Our target is a PqqD family protein from Streptomyces.

Its sequence is: MPLLQLTERTAFDPADGAGILLGGSQGDYFELNPVATLMLQAALRYDTAEEAVSHLRERIDASEDTLREGLADLTAQLAEKRLAEPGRTPTSSS

Our starting antibody Fv, with each chain numbered sequentially, is: VH: QVQLVQSGAEVKKPGASVKVSCKAFGYTFTFYITHWVRQAPGQGLEWVGWIISGLNATNYAQKFQGRVTMTRDTSISTAYMELSRLRSDDTAVYYCARDDRFLSAQIIWGQGTMVTVSS VL: DIQMTQSPSSVSASVGDRVTIACRASESIGIYLNWYQQRPGKAPQLLIYAAKFLESGVPSRFSGSGSGTDFTLTINSLQPEDFATYYCQQHRKEPYTFGGGTKLEIK

The two are predicted to dock like this:
């Protein structure tokens, strides 16, 4: 189960490294820069932040702590816009 | 709170080089694309190139290829544009600009740096 | 390089008027088009991205339309602060070229 899953009405196209998100309840459009695209791809692929950060450290000139904070911030922004949800978080326990 | 602060105005002679700095505040510099855009007095906008700080990747408009170099120093969150072999038609305000960290729906601009090339 | 042609190069209008500015790309850019507003002495500001989506904080009197090669910026019910120069920019492929600009002047 990856860190993030896109919501049902959200599409992600990584394009040539500058990804596009289309969706949410209002058909919104968002463009990701290449760094954010790499982060989202890692969050959609890996089960843990540790695995995702380990992968991203090979590609992005940033510290482990910086990348971990970036992934958390990306997750929060996508959740706020209803574009993605955490893959296996406790929020399903209600 | 996101802010780009550029270095001060420069006066140069033809044939010289100029290096303009652009310091980022309030966000993680390595997650950004920094664009450089110039505007000659009374004229339109012209894209010079970009640098992706975290990937140390660059792309320059062909017009500037061979004369422009974009670099960055991640330890001080600063991007640089150096333009060499200056000529009078390089006189312009040079802007740095960056996208939002994760969603490119917002662009933040520096205040601009006037570069004057005159004999 | 993709050439971006804006028309008109200038327009005179009154507060309350509706103004339409056109931007044409020399080849298809899909929806990868931004519109910027630049007031005298200021840096440009993003108004519209992806041809039609308003940037946060931009008033609803601004709208964009088009895809492919032909794009339009429309300003309904002009306000005094809208008298500025407007630029389109494609970002489908580098170099990310701008249109020549449209200066909107008070009549």
């Amino acid at each position: 189960m990856p860190l993030l899953q896109l919501t049902e009405r959200t599409a992600f196209d990584p394009a040539d490294g500058a990804g596009i998100l289309l969706g949410g309840s209002q058909g919104d459009y968002f463009e990701l820069n290449p760094v954010a695209t790499l982060m989202l791809q890692a969050a959609l692929r890996y089960d843990t932040a540790e695995e995702a950060v380990s992968h991203l450290r090979e590609r992005i000139d940033a510290s482990e702590d910086t990348l971990r904070e970036g992934l958390a911030d990306l997750t929060a922004q996508l959740a706020e816009k209803r574009l993605a949800e955490p893959g296996r978080t406790p929020t399903s326990s209600s | 709170q996101v802010q780009l602060v550029q270095s001060g105005a420069e006066v140069k002679k033809p044939g010289a080089s100029v290096k303009v700095s652009c310091k980022a505040f309030g966000y993680t510099f390595t997650f950004y694309i920094t664009h450089w855009v110039r505007q000659a007095p009374g004229q339109g906008l012209e894209w010079v190139g970009w640098i992706i700080s975290g990937l140390n990747a660059t792309n320059y408009a062909q017009k500037f290829q061979g004369r422009v170099t974009m670099t960055r120093d991640t330890s001080i969150s600063t991007a640089y544009m150096e333009l060499s072999r200056l000529r009078s038609d390089d006189t312009a305000v040079y802007y740095c600009a960056r996208d939002d960290r994760f969603l490119s729906a917002q662009i933040i601009w520096g205040q601009g740096t006037m570069v004057t090339v005159s004999s | 390089d993709i050439q971006m042609t804006q028309s008109p190069s200038s327009v005179s209008a009154s507060v309350g008027d509706r103004v339409t500015i056109a931007c044409r790309a020399s080849e298809s850019i899909g929806i990868y088009l931004n519109w910027y507003q630049q007031r005298p002495g200021k840096a440009p500001q993003l108004l519209i991205y992806a041809a039609k989506f308003l940037e946060s904080g931009v008033p609803s009197r601004f709208s964009g339309s088009g895809s492919g090669t032909d794009f339009t910026l429309t300003i309904n019910s002009l306000q005094p602060e809208d008298f500025a120069t407007y630029y389109c920019q494609q970002h489908r492929k580098e170099p990310y070229t701008f249109g020549g600009g449209t200066k909107l002047e008070i009549k």

Every structure and binding change here is a computer's prediction, not a laboratory observation.

## Design 1: heavy-chain Ile52

We begin with heavy-chain p.Ile52Trp, and the predicted grip loosens sharply. The isoleucine, in CDR-H2, rests against target Pro34. With tryptophan, no reliable complex emerges, perhaps because its double ring is too large for that spot. The starting antibody remains the current lead.

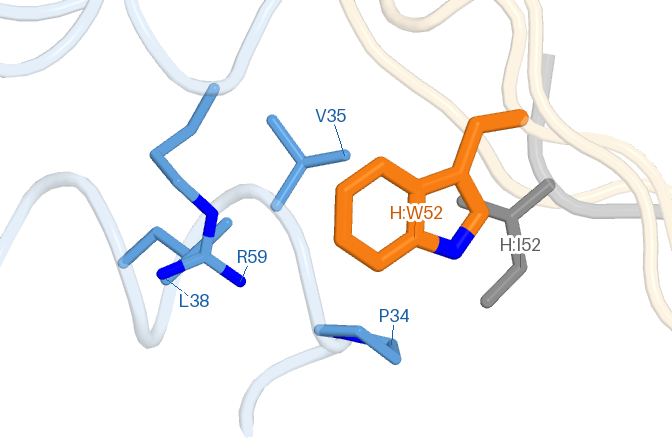
Heavy-chain p.Ile52Trp, with the old side chain gray, the new one orange, and target Pro34, Val35, Leu38 and Arg59 blue. The close-ups each come from a single predicted structure, whose polar contacts are dashed; the discussion ignores those that don't recur across predictions.

## Design 2: heavy-chain Phe31

Compare heavy-chain p.Phe31Ile with the current lead, and the prediction is far worse. This CDR-H1 phenylalanine nestles among target Val35, Met39, Thr66, Leu67 and Gly70, while its backbone hydrogen-bonds to target Asn33. Isoleucine leaves the binding arrangement uncertain, so being hydrophobic is apparently not enough.

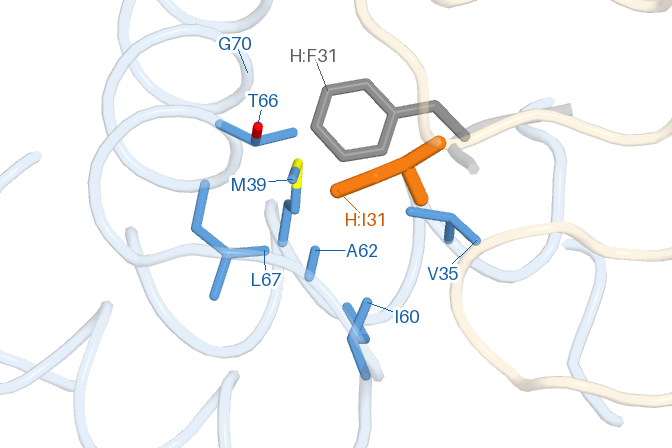
Heavy-chain p.Phe31Ile beside target Val35, Met39, Thr66 and Leu67.

## Design 3: heavy-chain Phe102

Introducing heavy-chain p.Phe102Met keeps predicted affinity about the same. The CDR-H3 ring touches target Ala36, Met39, Leu74 and Gln77; methionine retains only Ala36 and Met39. A flexible, greasy side chain seems sufficient here, but the swap is not carried forward.

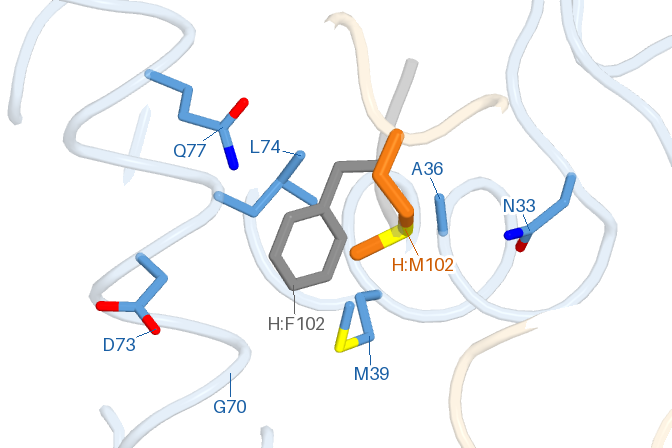
Heavy-chain p.Phe102Met with target Ala36, Met39, Leu74 and Gln77.

## Design 4: heavy-chain Gly54

With heavy-chain p.Gly54Trp in place, the antibody is predicted to fall far short of the current lead. This CDR-H2 glycine hydrogen-bonds to target Asp61, backbone to backbone. The variant has no dependable placement, suggesting that such a close approach leaves little room for bulk.

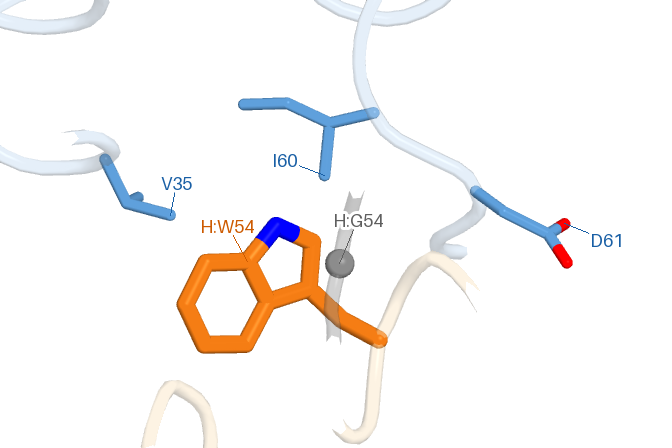
Heavy-chain p.Gly54Trp near target Val35, Ile60 and Asp61.

## Design 5: heavy-chain Phe31

In the heavy-chain p.Phe31His variant, the modelled hold is much weaker. Phenylalanine's seat against the target helices gives way to an unresolved complex. Histidine offers a ring, but a smaller, more polar one, probably ill suited to target Val35, Met39 and Leu67.

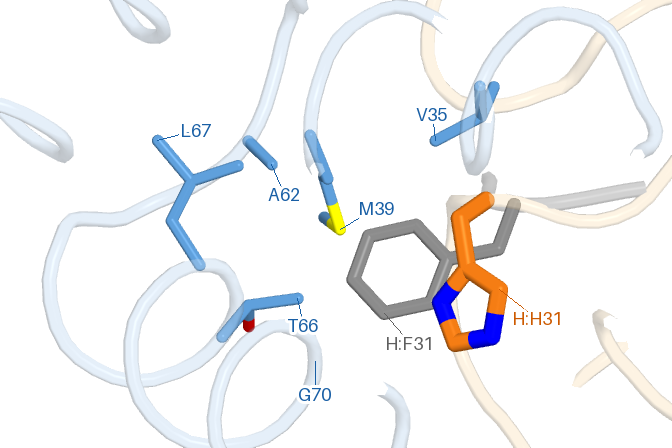
Heavy-chain p.Phe31His with target Val35, Met39, Leu67 and Gly70.

## Design 6: heavy-chain Gly54

Grafting heavy-chain p.Gly54Tyr onto the current lead greatly loosens its predicted grip. Where glycine meets the backbone of target Asp61, tyrosine yields no convincing fit. Like tryptophan, it may crowd the target or distort the loop.

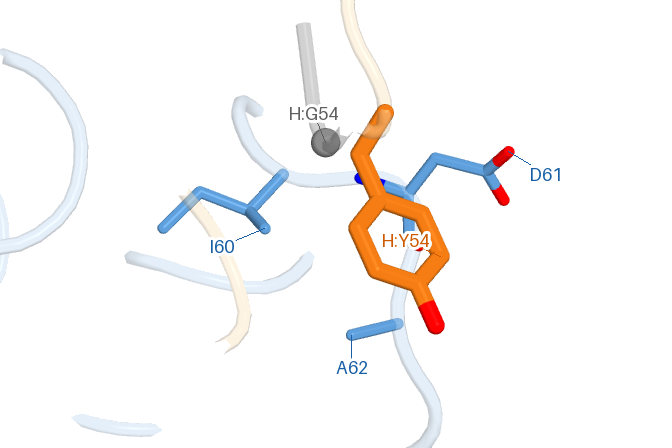
Heavy-chain p.Gly54Tyr laid onto the earlier design's pose, beside target Ile60, Asp61 and Ala62.

## Design 7: light-chain His91

Now take light-chain p.His91Tyr: the predicted grip tightens greatly. The CDR-L3 histidine only grazes target Glu31, whereas tyrosine lies against it and donates a hydrogen bond. That longer reach plausibly explains the gain, even though heavy-chain Ile33 loses touch with target Asn33. This becomes the current lead.

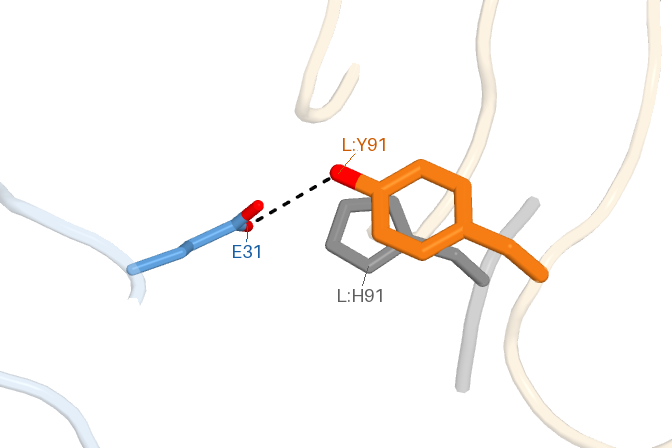
Light-chain p.His91Tyr with target Glu31.

## Design 8: heavy-chain Tyr32 and Ser53

Set heavy-chain p.Tyr32Phe plus p.Ser53Ala against the current lead, and the prediction is better. Each swap removes a hydroxyl. Before and after, position 32 merely brushes target Asn33, and position 53 makes no lasting contact.

The effect may be indirect: heavy-chain Ile33 regains target Asn33, heavy-chain Arg101 adds a backbone hydrogen bond to it, and heavy-chain Leu55 moves from target Ile60 to Val35. We cannot credit either swap alone, and both go forward.

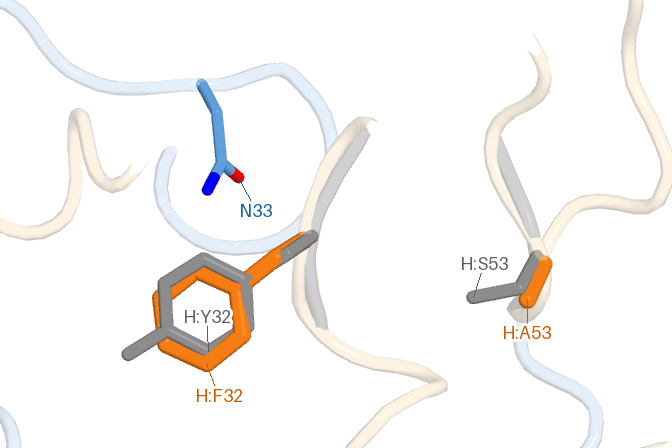
Heavy-chain p.Tyr32Phe and p.Ser53Ala with target Asn33.

## Design 9: heavy-chain Asn56

Introducing heavy-chain p.Asn56Arg lowers predicted affinity. Asparagine has no regular partner on the target, while arginine forms a salt bridge with target Asp61. However, hydrogen bonds disappear between heavy-chain Thr74 and that aspartate, and between the heavy-chain Arg101 backbone and target Asn33. The bridge seems to cost more than it brings.

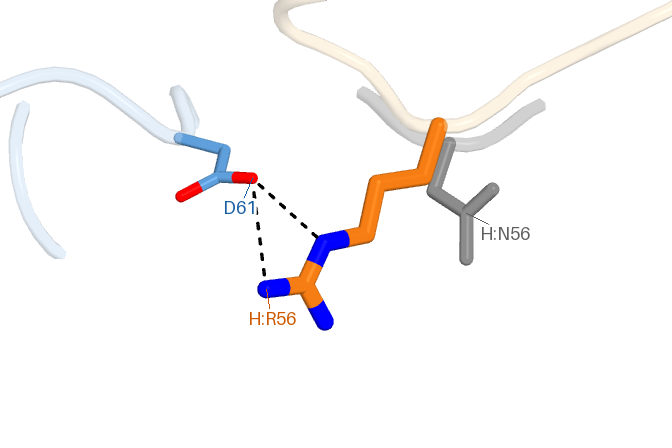
Heavy-chain p.Asn56Arg beside target Asp61.

## Design 10: light-chain Tyr91

With light-chain p.Tyr91Lys in place, the antibody is expected to trail the current lead by a wide margin. Tyrosine's hydrogen bond and packing with target Glu31 vanish, and lysine, despite its complementary charge, settles on no target residue. Heavy-chain Arg101 and Leu103 also lose some packing. Shape appears to matter more than charge here.

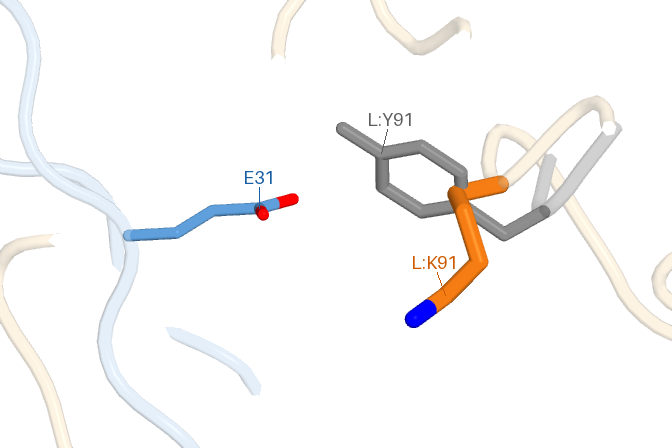
Light-chain p.Tyr91Lys with target Glu31.

## Design 11: heavy-chain Leu55 and Leu103

In the variant combining heavy-chain p.Leu55Asp and p.Leu103Glu, the computed hold is far weaker. Leu55 normally touches target Val35, and Leu103 sits among target Phe30, Leu32, Leu74, Gln77 and Leu78. With both acids, no trustworthy complex forms. Burying charge against greasy surfaces is probably costly, though we cannot apportion the damage.

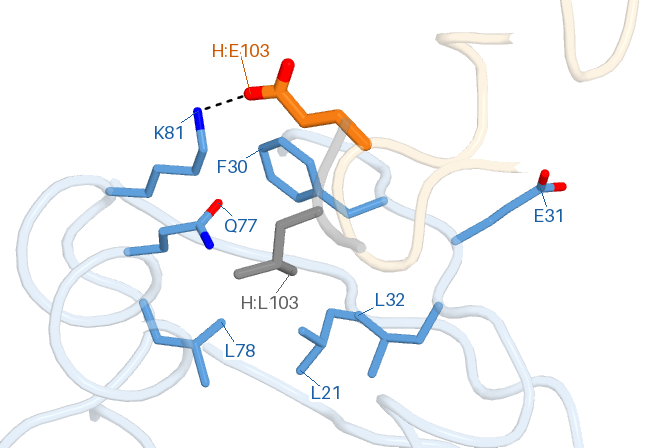
Heavy-chain p.Leu103Glu with target Phe30, Leu32, Gln77 and Leu78.

## Design 12: heavy-chain Arg101

Grafting heavy-chain p.Arg101Gly onto the current lead improves its predicted grip. Arginine lies along target Glu31, Leu32 and Asn33 and forms a salt bridge with the glutamate. Glycine keeps only the backbone-to-backbone hydrogen bond with Asn33.

Meanwhile, heavy-chain Asp99 gains packing and a hydrogen bond with that asparagine, and heavy-chain Leu55 recovers target Ile60. Shedding the long side chain may let CDR-H3 settle more comfortably. We keep this swap.

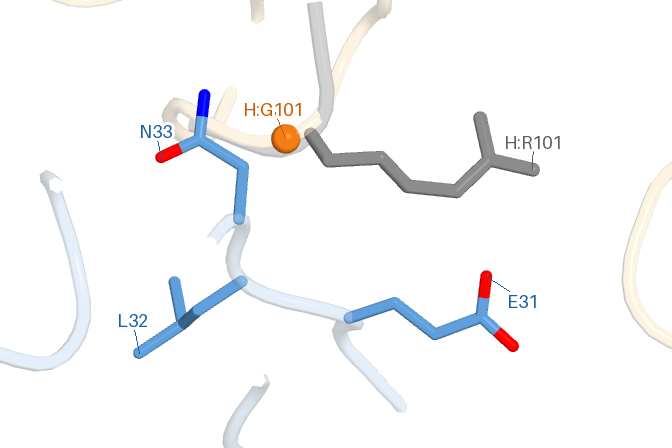
Heavy-chain p.Arg101Gly beside target Glu31, Leu32 and Asn33.

## Design 13: heavy-chain Ile33 and Gly54

Combine heavy-chain p.Ile33Glu and p.Gly54Leu, and the modelled grip loosens severely. Glutamate scarcely reaches target Asn33 and Pro34, where isoleucine rests. Leucine trades glycine's hydrogen bond to target Asp61 for contact with Val35 and Ile60, and heavy-chain Arg72 loses its salt bridge to that aspartate. New hydrogen bonds elsewhere apparently cannot compensate, and either swap could be responsible.

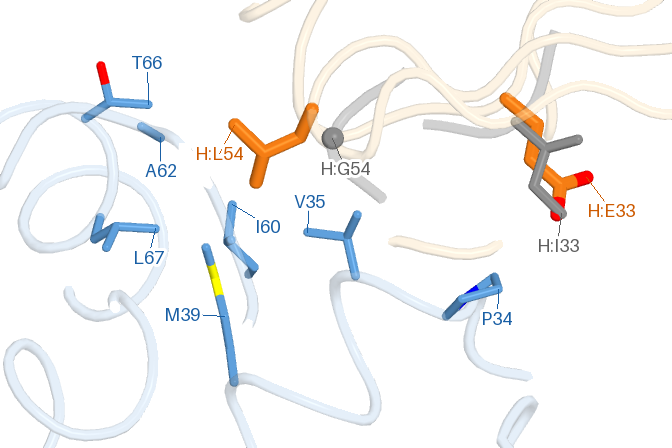
Heavy-chain p.Ile33Glu and p.Gly54Leu with target Pro34, Val35 and Ile60.

## Design 14: heavy-chain Leu103

Weigh heavy-chain p.Leu103Asn against the current lead, and the prediction is worse. Leucine's broad contact with target Phe30, Leu32, Leu74, Gln77, Leu78 and Lys81 gives way to a backbone hydrogen bond with Gln77. Asparagine is similar in size but polar, which suggests that this pocket favors a hydrophobic occupant.

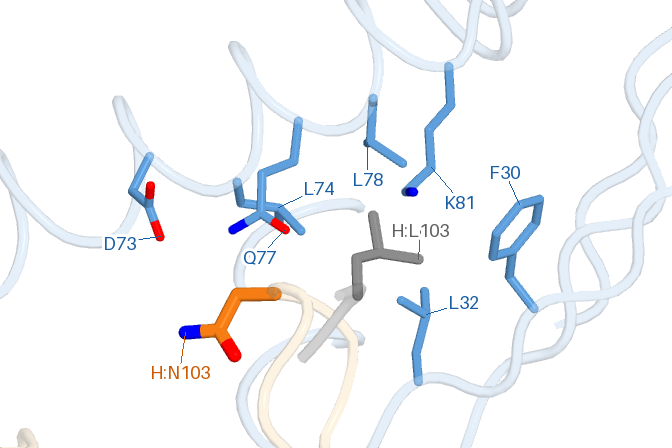
Heavy-chain p.Leu103Asn among target Phe30, Leu32, Leu74 and Gln77.

## Design 15: heavy-chain Gly54

Introducing heavy-chain p.Gly54Asn sharply lowers predicted affinity. Asparagine preserves glycine's backbone hydrogen bond to target Asp61 and even adds one through its side chain. Yet the heavy-chain Arg72 salt bridge to Asp61 breaks, and CDR-H3 loses some packing against target Asn33 and Val35. Even a modest side chain seems to disturb the fit.

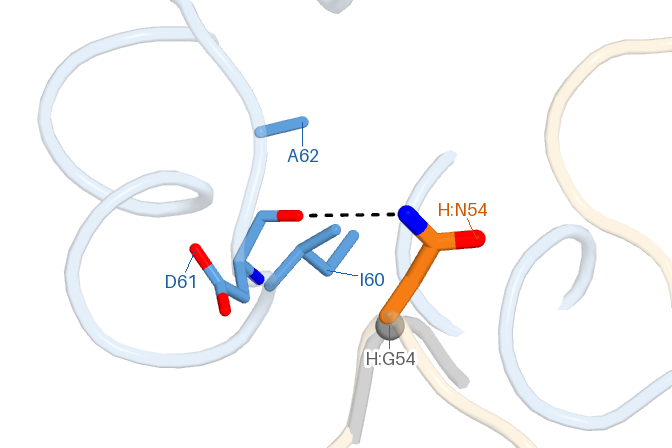
Heavy-chain p.Gly54Asn beside target Ile60, Asp61 and Ala62.

## What the predictions favor

Design 12 is the best overall, predicted to bind far better than the start. It carries light-chain p.His91Tyr with heavy-chain p.Tyr32Phe, p.Ser53Ala and p.Arg101Gly.

Its sequence is: VH: QVQLVQSGAEVKKPGASVKVSCKAFGYTFTFFITHWVRQAPGQGLEWVGWIIAGLNATNYAQKFQGRVTMTRDTSISTAYMELSRLRSDDTAVYYCARDDGFLSAQIIWGQGTMVTVSS VL: DIQMTQSPSSVSASVGDRVTIACRASESIGIYLNWYQQRPGKAPQLLIYAAKFLESGVPSRFSGSGSGTDFTLTINSLQPEDFATYYCQQYRKEPYTFGGGTKLEIK

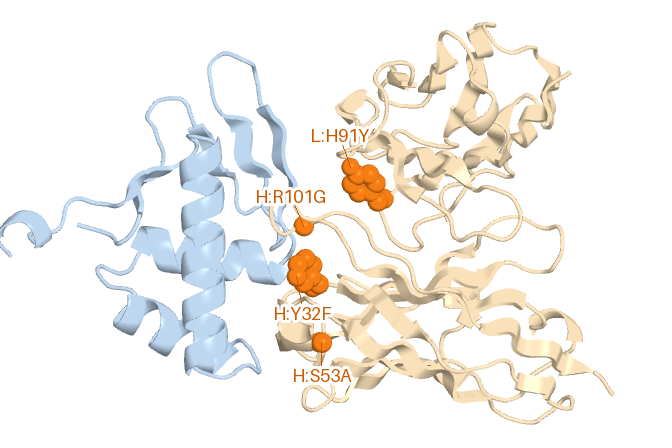
The final complex, with the target pale blue, the antibody pale orange, and side chains that differ from the start as orange spheres.

So what does this target want? On the heavy chain, the predictions favor hydrophobic anchors: Phe31 against the target helices, Ile52 on target Pro34, and Leu103 beside target Phe30 and Leu32. Heavy-chain position 102 accepts phenylalanine or methionine.

They also favor glycine at heavy-chain positions 54 and 101, where the backbone bonds to target Asp61 and Asn33, along with heavy-chain Phe32 and Ala53 as a pair. Target Glu31 is best met by light-chain Tyr91.

They argue against any of the tested side chains at heavy-chain position 54, extra bulk at 52, and polar replacements for the anchors. And be wary of a new salt bridge or hydrogen bond that comes at the expense of those already there.